The target is a HEPN domain-containing protein from Chloroflexota, possibly a single domain of it. Its site combines a helical stretch, the adjoining loop and the C-terminus. The starting design is a 70-residue minibinder. Every structure and every effect on binding described here is a computed prediction, not a measurement.

Target: MSRFIPAAERIRRAHKLILKARDLPVPAEFGKYNLTYIAEVKDLLQQARDLVKFIPYTPTATDEMKAEVKQIFEDADLANQELLH

Starting design: SINKADIKRVIKHYLKTGNEKVVRSAIEVYKEIAREEGESPEIFSLLDKADKYIKARDVDKLRELLNEIS

A model of the two together, with the target as the first chain:
Amino acid sequence: MSRFIPAAERIRRAHKLILKARDLPVPAEFGKYNLTYIAEVKDLLQQARDLVKFIPYTPTATDEMKAEVKQIFEDADLANQELLH
Amino acid sequence: SINKADIKRVIKHYLKTGNEKVVRSAIEVYKEIAREEGESPEIFSLLDKADKYIKARDVDKLRELLNEIS
């Protein structure tokens, strides 16, 4: 059984994780300062970054892949700012 | 804005659950918000102490810190 996840699939999954963080309901108690909410947002965004962080350094990385990874990091940073600040 | 009650809640959550990952993530975000809002050095000092004592698993210092914040 293959344990390899292709770069394109890692990128797709990273985008889905960022969307999942944005779709998390803001809790009624304490809102965005709720400890569990903060932890889950940070965790989902970090999982997204971790999925793609090594792609630009692989021998097969194209300029297009590098740009997609840069976009994912920018999207994760924006989500962090908009959801938690 | 981040206030002393938020910091107390973080410390109490750690003392109750022992969940270092959750509370340290929250402290990181609280520092980011406090920095963005220009909060006083006292708020940063309390957050830094809480993070330090949680990292060291120093329950006695955390309880002392809770009492000082009151």
């Amino acid at each position: 059984m293959s344990r390899f996840i292709p770069a394109a699939e890692r990128i797709r999954r990273a985008h889905k994780l960022i969307l999942k963080a944005r779709d998390l309901p803001v809790p009624a108690e304490f809102g965005k300062y709720n400890l569990t909410y903060i932890a889950e947002v940070k965790d989902l965004l970090q999982q997204a970054r971790d999925l793609v962080k090594f792609i630009p350094y692989t021998p097969t990385a194209t300029d297009e892949m590098k740009a997609e990874v840069k976009q994912i990091f920018e999207d994760a940073d924006l989500a962090n700012q908009e959801l938690l600040h | 804005s981040i206030n002393k009650a938020d910091i107390k809640r973080v410390i109490k959550h750690y003392l109750k659950t022992g969940n270092e990952k959750v509370v340290r993530s929250a402290i990181e975000v609280y520092k980011e918000i406090a920095r963005e809002e220009g909060e006083s050095p006292e708020i940063f000092s309390l957050l830094d102490k809480a993070d330090k004592y949680i990292k060291a698993r120093d329950v006695d210092k955390l309880r002392e810190l809770l009492n000082e914040i009151s």

Target F30, Y33, L35, I38, A39 and L84 offer nonpolar surface, while K42, D43, Q81 and H85 offer polar partners. Each mutant is compared with the parent, the best design so far. All mutations are in the binder.

## Mutant 1

With E28→K + E32→D + I33→Q, the modelled interface deteriorates sharply. In the parent, both glutamates of helix 2 form salt bridges with target K42, and binder I33 rests against target Y33 and H85. The mutant cannot be placed reliably. Charge reversal, a shorter acid and lost hydrophobicity could each contribute.

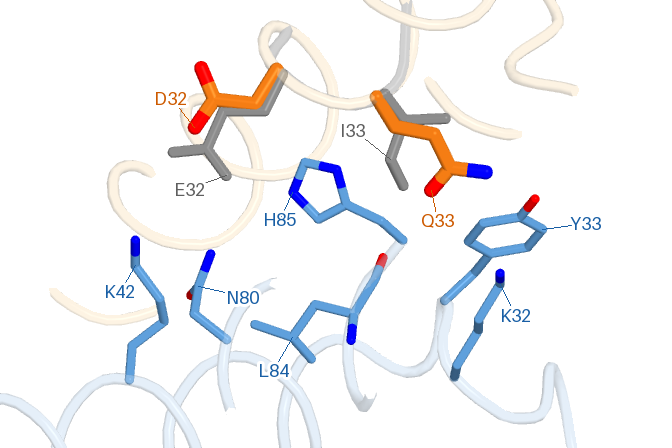
I33→Q and E32→D, overlaid on the parent's pose near target Y33, K42 and H85, with old side chains gray, new ones orange and target residues blue. Dashes in these pictures mark polar contacts in a single prediction; the text counts only contacts that most of the models share.

## Mutant 2

S1→W + R9→L + V10→I makes the modelled interface much worse. The parent's S1 backbone hydrogen-bonds to target Y33, while in helix 1, R9 meets target F30 and V10 meets target L35. No dependable pose emerges, leaving the cause unresolved.

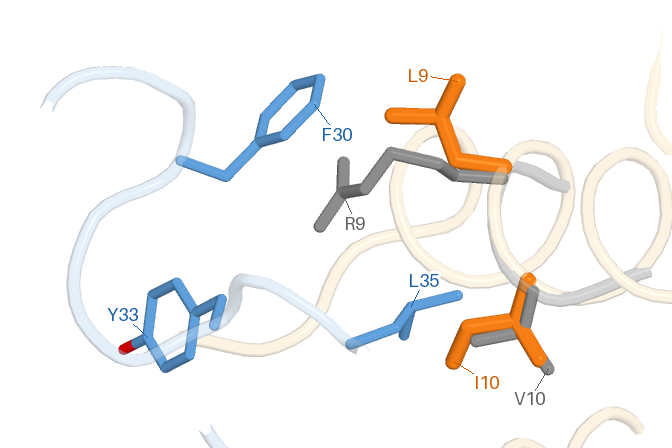
R9→L and V10→I, overlaid on the parent's pose near target F30, Y33 and L35.

## Mutant 3

E28→R alone causes a large deterioration of the modelled interface, and the binding position becomes uncertain. A positive side chain replaces the salt-bridge partner of target K42, probably turning attraction into repulsion.

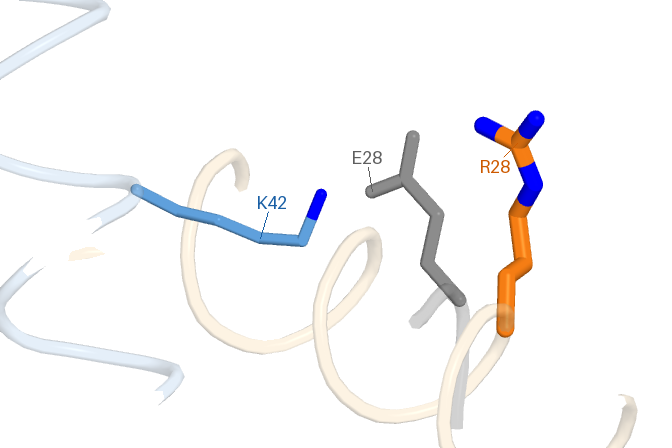
E28→R beside target K42.

## Mutant 4

R9→M improves the modelled interface greatly, and this mutant becomes the parent. Methionine keeps arginine's contact with target F30 and also reaches L35, while binder D6 now meets target Y33. A flexible nonpolar chain plausibly suits this patch, although binder E32 loses its salt bridge to target K42 and E36 its hydrogen bond to target Q81.

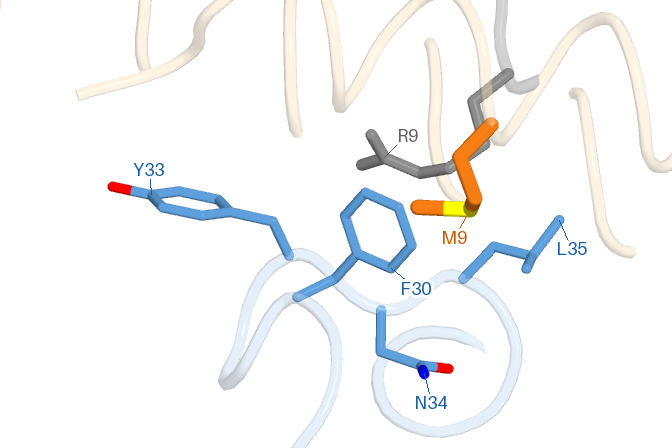
R9→M among target F30, Y33, N34 and L35.

## Mutant 5

The modelled interface deteriorates with D6→H + V29→A + F44→L. Binder H6 adds target F30 to its Y33 contact, but A29 in helix 2 keeps only target I38 and loses L84. Position 44, in helix 3, has no lasting target contact. Thinner packing at 29 is one possible cause.

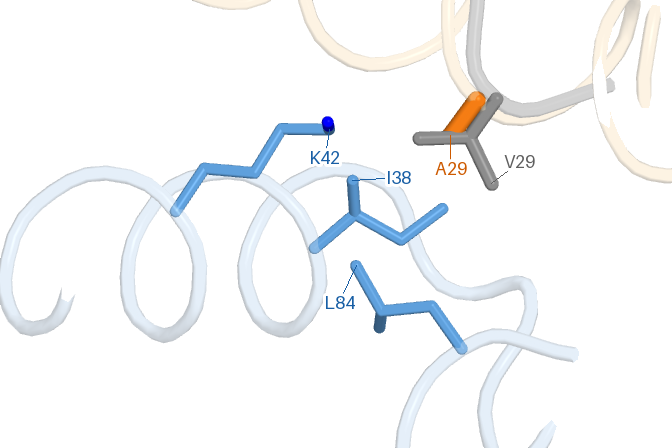
V29→A near target I38, K42 and L84.

## Mutant 6

V10→Y + E36→D leads to a far poorer modelled interface, with no trustworthy pose. Tyrosine may be too bulky where valine met target L35, and aspartate may be too short to keep glutamate's hydrogen bond to target H85.

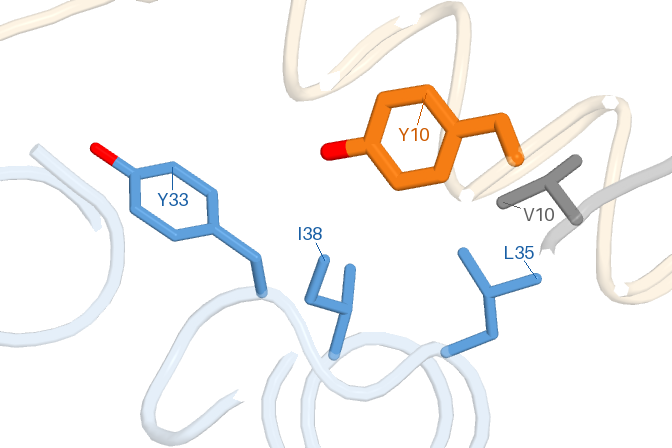
V10→Y near target Y33, L35 and I38.

## Mutant 7

After Y30→F, the modelled interface deteriorates markedly. Binder Y30, in helix 2, hydrogen-bonds to the backbone of target Y33 and touches Y33 and I38. Phenylalanine keeps only the packing against Y33, and binder S1, D6 and M9 also lose contacts. New salt bridges elsewhere do not compensate, suggesting that the hydroxyl anchors the target's loop.

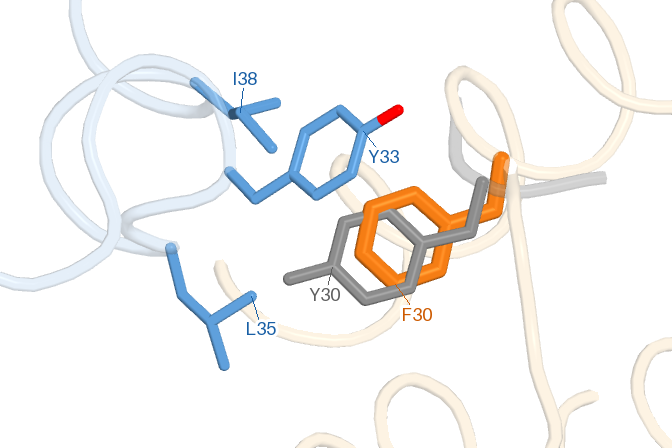
Y30→F beside target Y33, L35 and I38.

## Mutant 8

D6→H + K8→I improves the modelled interface, and both mutations are carried forward. In helix 1, H6 touches target F30 as well as Y33, whereas aspartate reached only Y33. Position 8 makes no persistent contact. A ring may suit these aromatics, but D6→H also appears in the poorer mutant 5 and cannot be credited alone.

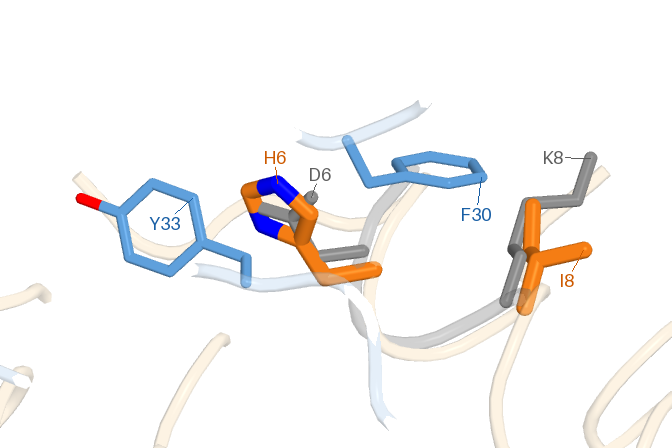
D6→H and K8→I with target F30 and Y33.

## Mutant 9

With V10→M + E28→W + I33→L, the modelled interface is much weaker. Binder M10 only grazes target L35, and W28 gives up the salt bridge to target K42 without finding another partner. L33 adds target H85 to its Y33 contact. The lost charge pair is a likely contributor, consistent with mutant 3.

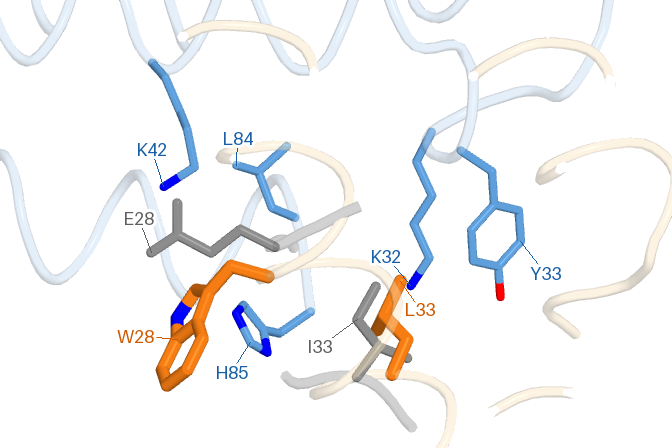
I33→L and E28→W near target Y33, K42 and H85.

## Mutant 10

V29→S + L66→K brings a steep deterioration of the modelled interface. Serine retains target I38 but loses valine's contacts with K42 and L84. Position 66, in helix 4, has no stable target contact, though a lysine there might disturb the binder's own fold. The two effects cannot be separated.

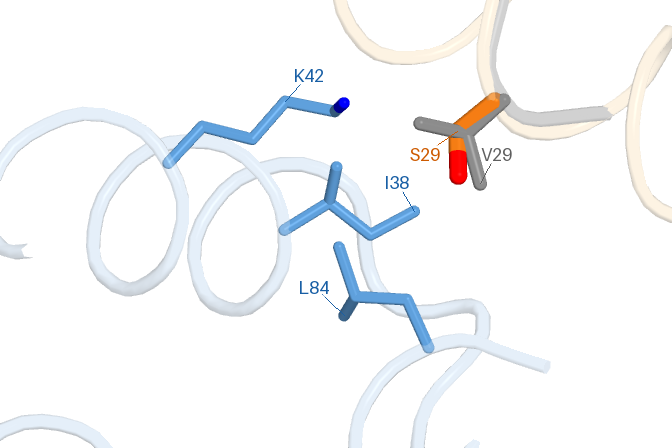
V29→S near target I38, K42 and L84.

## Mutant 11

The modelled interface worsens greatly with V10→T + E32→I + I33→F. Binder F33 spreads from target Y33 onto K32, L84 and H85. However, T10 hardly reaches target L35, and I32 loses glutamate's hydrogen bond and packing with target H85. These losses may outweigh the broader aromatic contact.

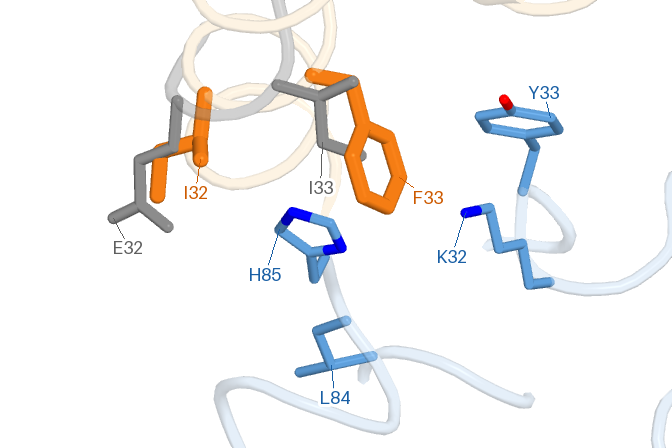
I33→F and E32→I near target K32, Y33, L84 and H85.

## Mutant 12

Y14→F + Y30→F makes the modelled interface deteriorate substantially. Position 14, in helix 1, holds no steady contact. Binder F30 still touches target Y33 and I38 but lacks the backbone hydrogen bond, and V10 loses target L35. As in mutant 7, the ring alone appears insufficient.

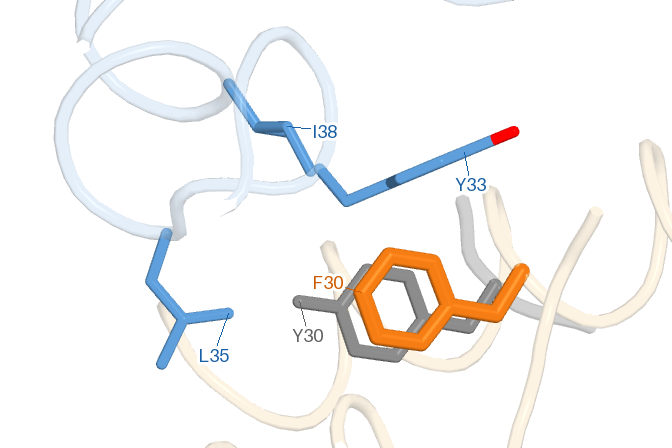
Y30→F near target Y33, L35 and I38.

## Mutant 13

M9→L + A26→G + E32→Y yields a far worse modelled interface. Binder L9 keeps target F30 and L35 but loses N34. In helix 2, G26 only brushes target L35 and I38, where alanine sat against L35. Y32 touches target H85 without glutamate's hydrogen bond. Any of these losses may matter.

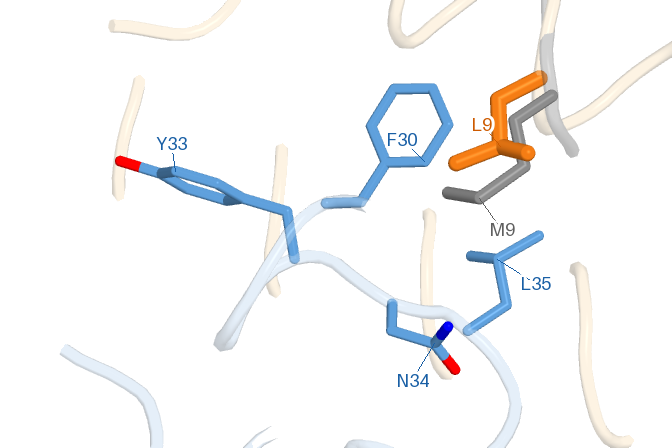
M9→L among target F30, Y33, N34 and L35.

## Mutant 14

The modelled interface improves with S25→A + A26→G + V29→S, giving a new parent. In helix 2, A25 settles against target A39, whereas serine only skimmed K42. G26 and S29 give up packing, as in mutants 13 and 10. Binder Y30 gains target L35, however, and K21 and E32 form salt bridges with target D43 and K42. Together, the small side chains may let the helix seat differently.

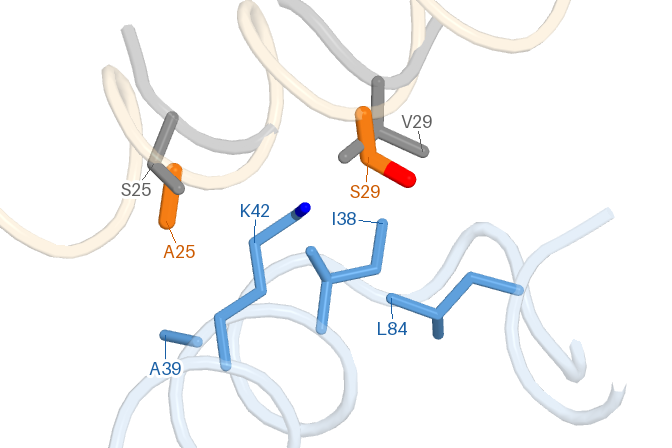
V29→S and S25→A near target I38, A39, K42 and L84.

## Mutant 15

M9→R + K12→E + E39→A improves the modelled interface, and all three are kept. The restored R9 touches target F30 but loses L35. Binder positions 12 (helix 1) and 39 (a loop) have no sustained target contact. The contacts do not explain the gain. Given mutant 4, the best residue at 9 may depend on its surroundings.

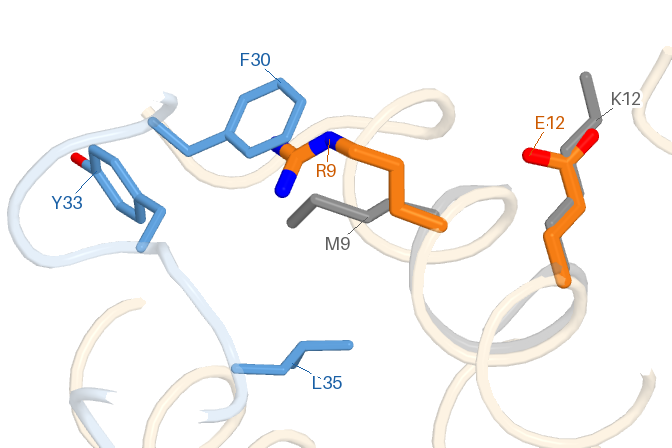
M9→R and K12→E with target F30, Y33 and L35.

## Mutant 16

With R9→M + V10→L + Y30→M, the modelled interface deteriorates severely. Binder M9 regains target L35, and L10 keeps its contact there. M30 loses the backbone hydrogen bond and target I38, retaining only marginal contact with Y33 and L35. Binder E28 also loses target K42. Removing the tyrosine is the likeliest cause, given mutant 7.

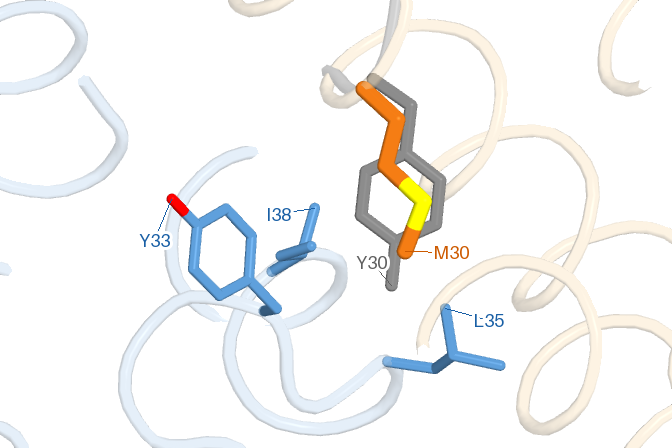
Y30→M near target Y33, L35 and I38.

## Mutant 17

E32→Q + I33→V gives a poorer modelled interface. Binder Q32 hydrogen-bonds to target K42 but lacks glutamate's salt bridge and its hydrogen bonds to N80 and H85. The shorter V33 keeps target H85 but loses Y33, and E28 parts from target K42. Both charge and reach seem useful here.

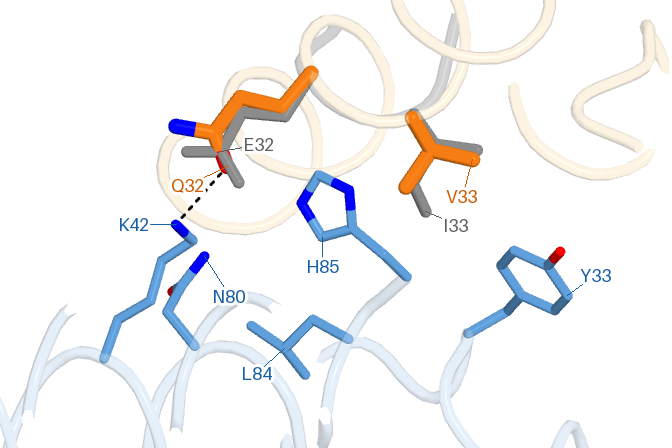
E32→Q and I33→V near target Y33, K42, N80 and H85.

## Mutant 18

A25→I + S29→I causes a major deterioration of the modelled interface. Binder I25 trades target A39 for K42, and I29 extends from target I38 to K42 and L84. Both E28 and E32 lose their salt bridges to K42, suggesting that the added bulk crowds the lysine away from its partners.

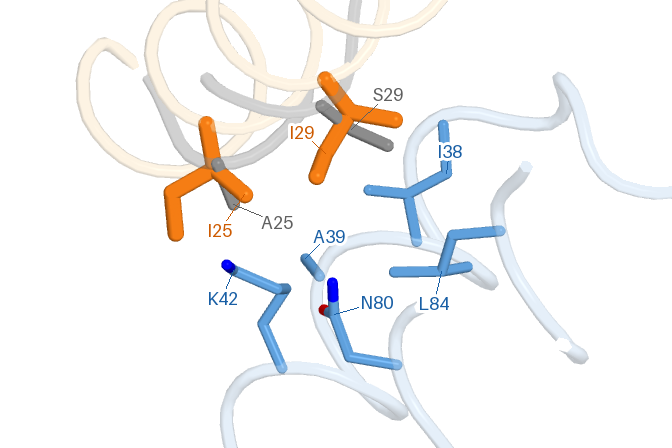
S29→I and A25→I near target I38, A39, K42 and L84.

## Final design

Mutant 15 is the best design overall. Its modelled interface is confidently placed and far better than the starting one. Its net mutations are D6→H + K8→I + K12→E + S25→A + A26→G + V29→S + E39→A.

Final sequence: SINKAHIIRVIEHYLKTGNEKVVRAGIESYKEIAREEGASPEIFSLLDKADKYIKARDVDKLRELLNEIS

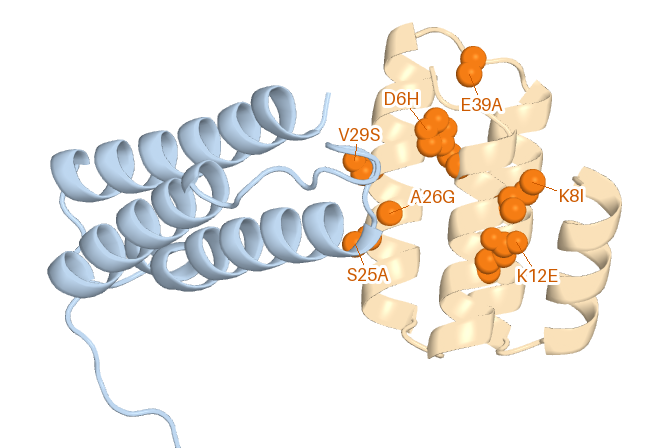
The final complex, with the target pale blue, the binder pale orange and side chains that differ from the start as orange spheres.

## What the predictions favor

Single mutations give the clearest preferences. The predictions favor tyrosine at binder position 30, bonding to the backbone of target Y33 and covering L35 and I38, and glutamate at 28, paired with target K42. Removing that hydroxyl or reversing that charge should be avoided.

The remaining preferences rest mostly on combined mutations. Binder E32 and E36 supply long acidic side chains for target K42, N80, Q81 and H85, while I33 lies against target Y33 and H85. Small residues at 25, 26 and 29 are favored as a set, and bulk at both 25 and 29 is disfavored. Binder K21 pairs with target D43 and V22 covers L35 and A39, though neither is varied.

In helix 1, binder H6 meets target Y33, and position 9 offers a long, flexible chain to target F30, either methionine or arginine depending on context. Valine is favored at 10 against target L35, since every mutant replacing it fares much worse, though always alongside other mutations. Overall, extra nonpolar contact is predicted not to repay the loss of the tyrosine hydrogen bond or the charge pairing at target K42.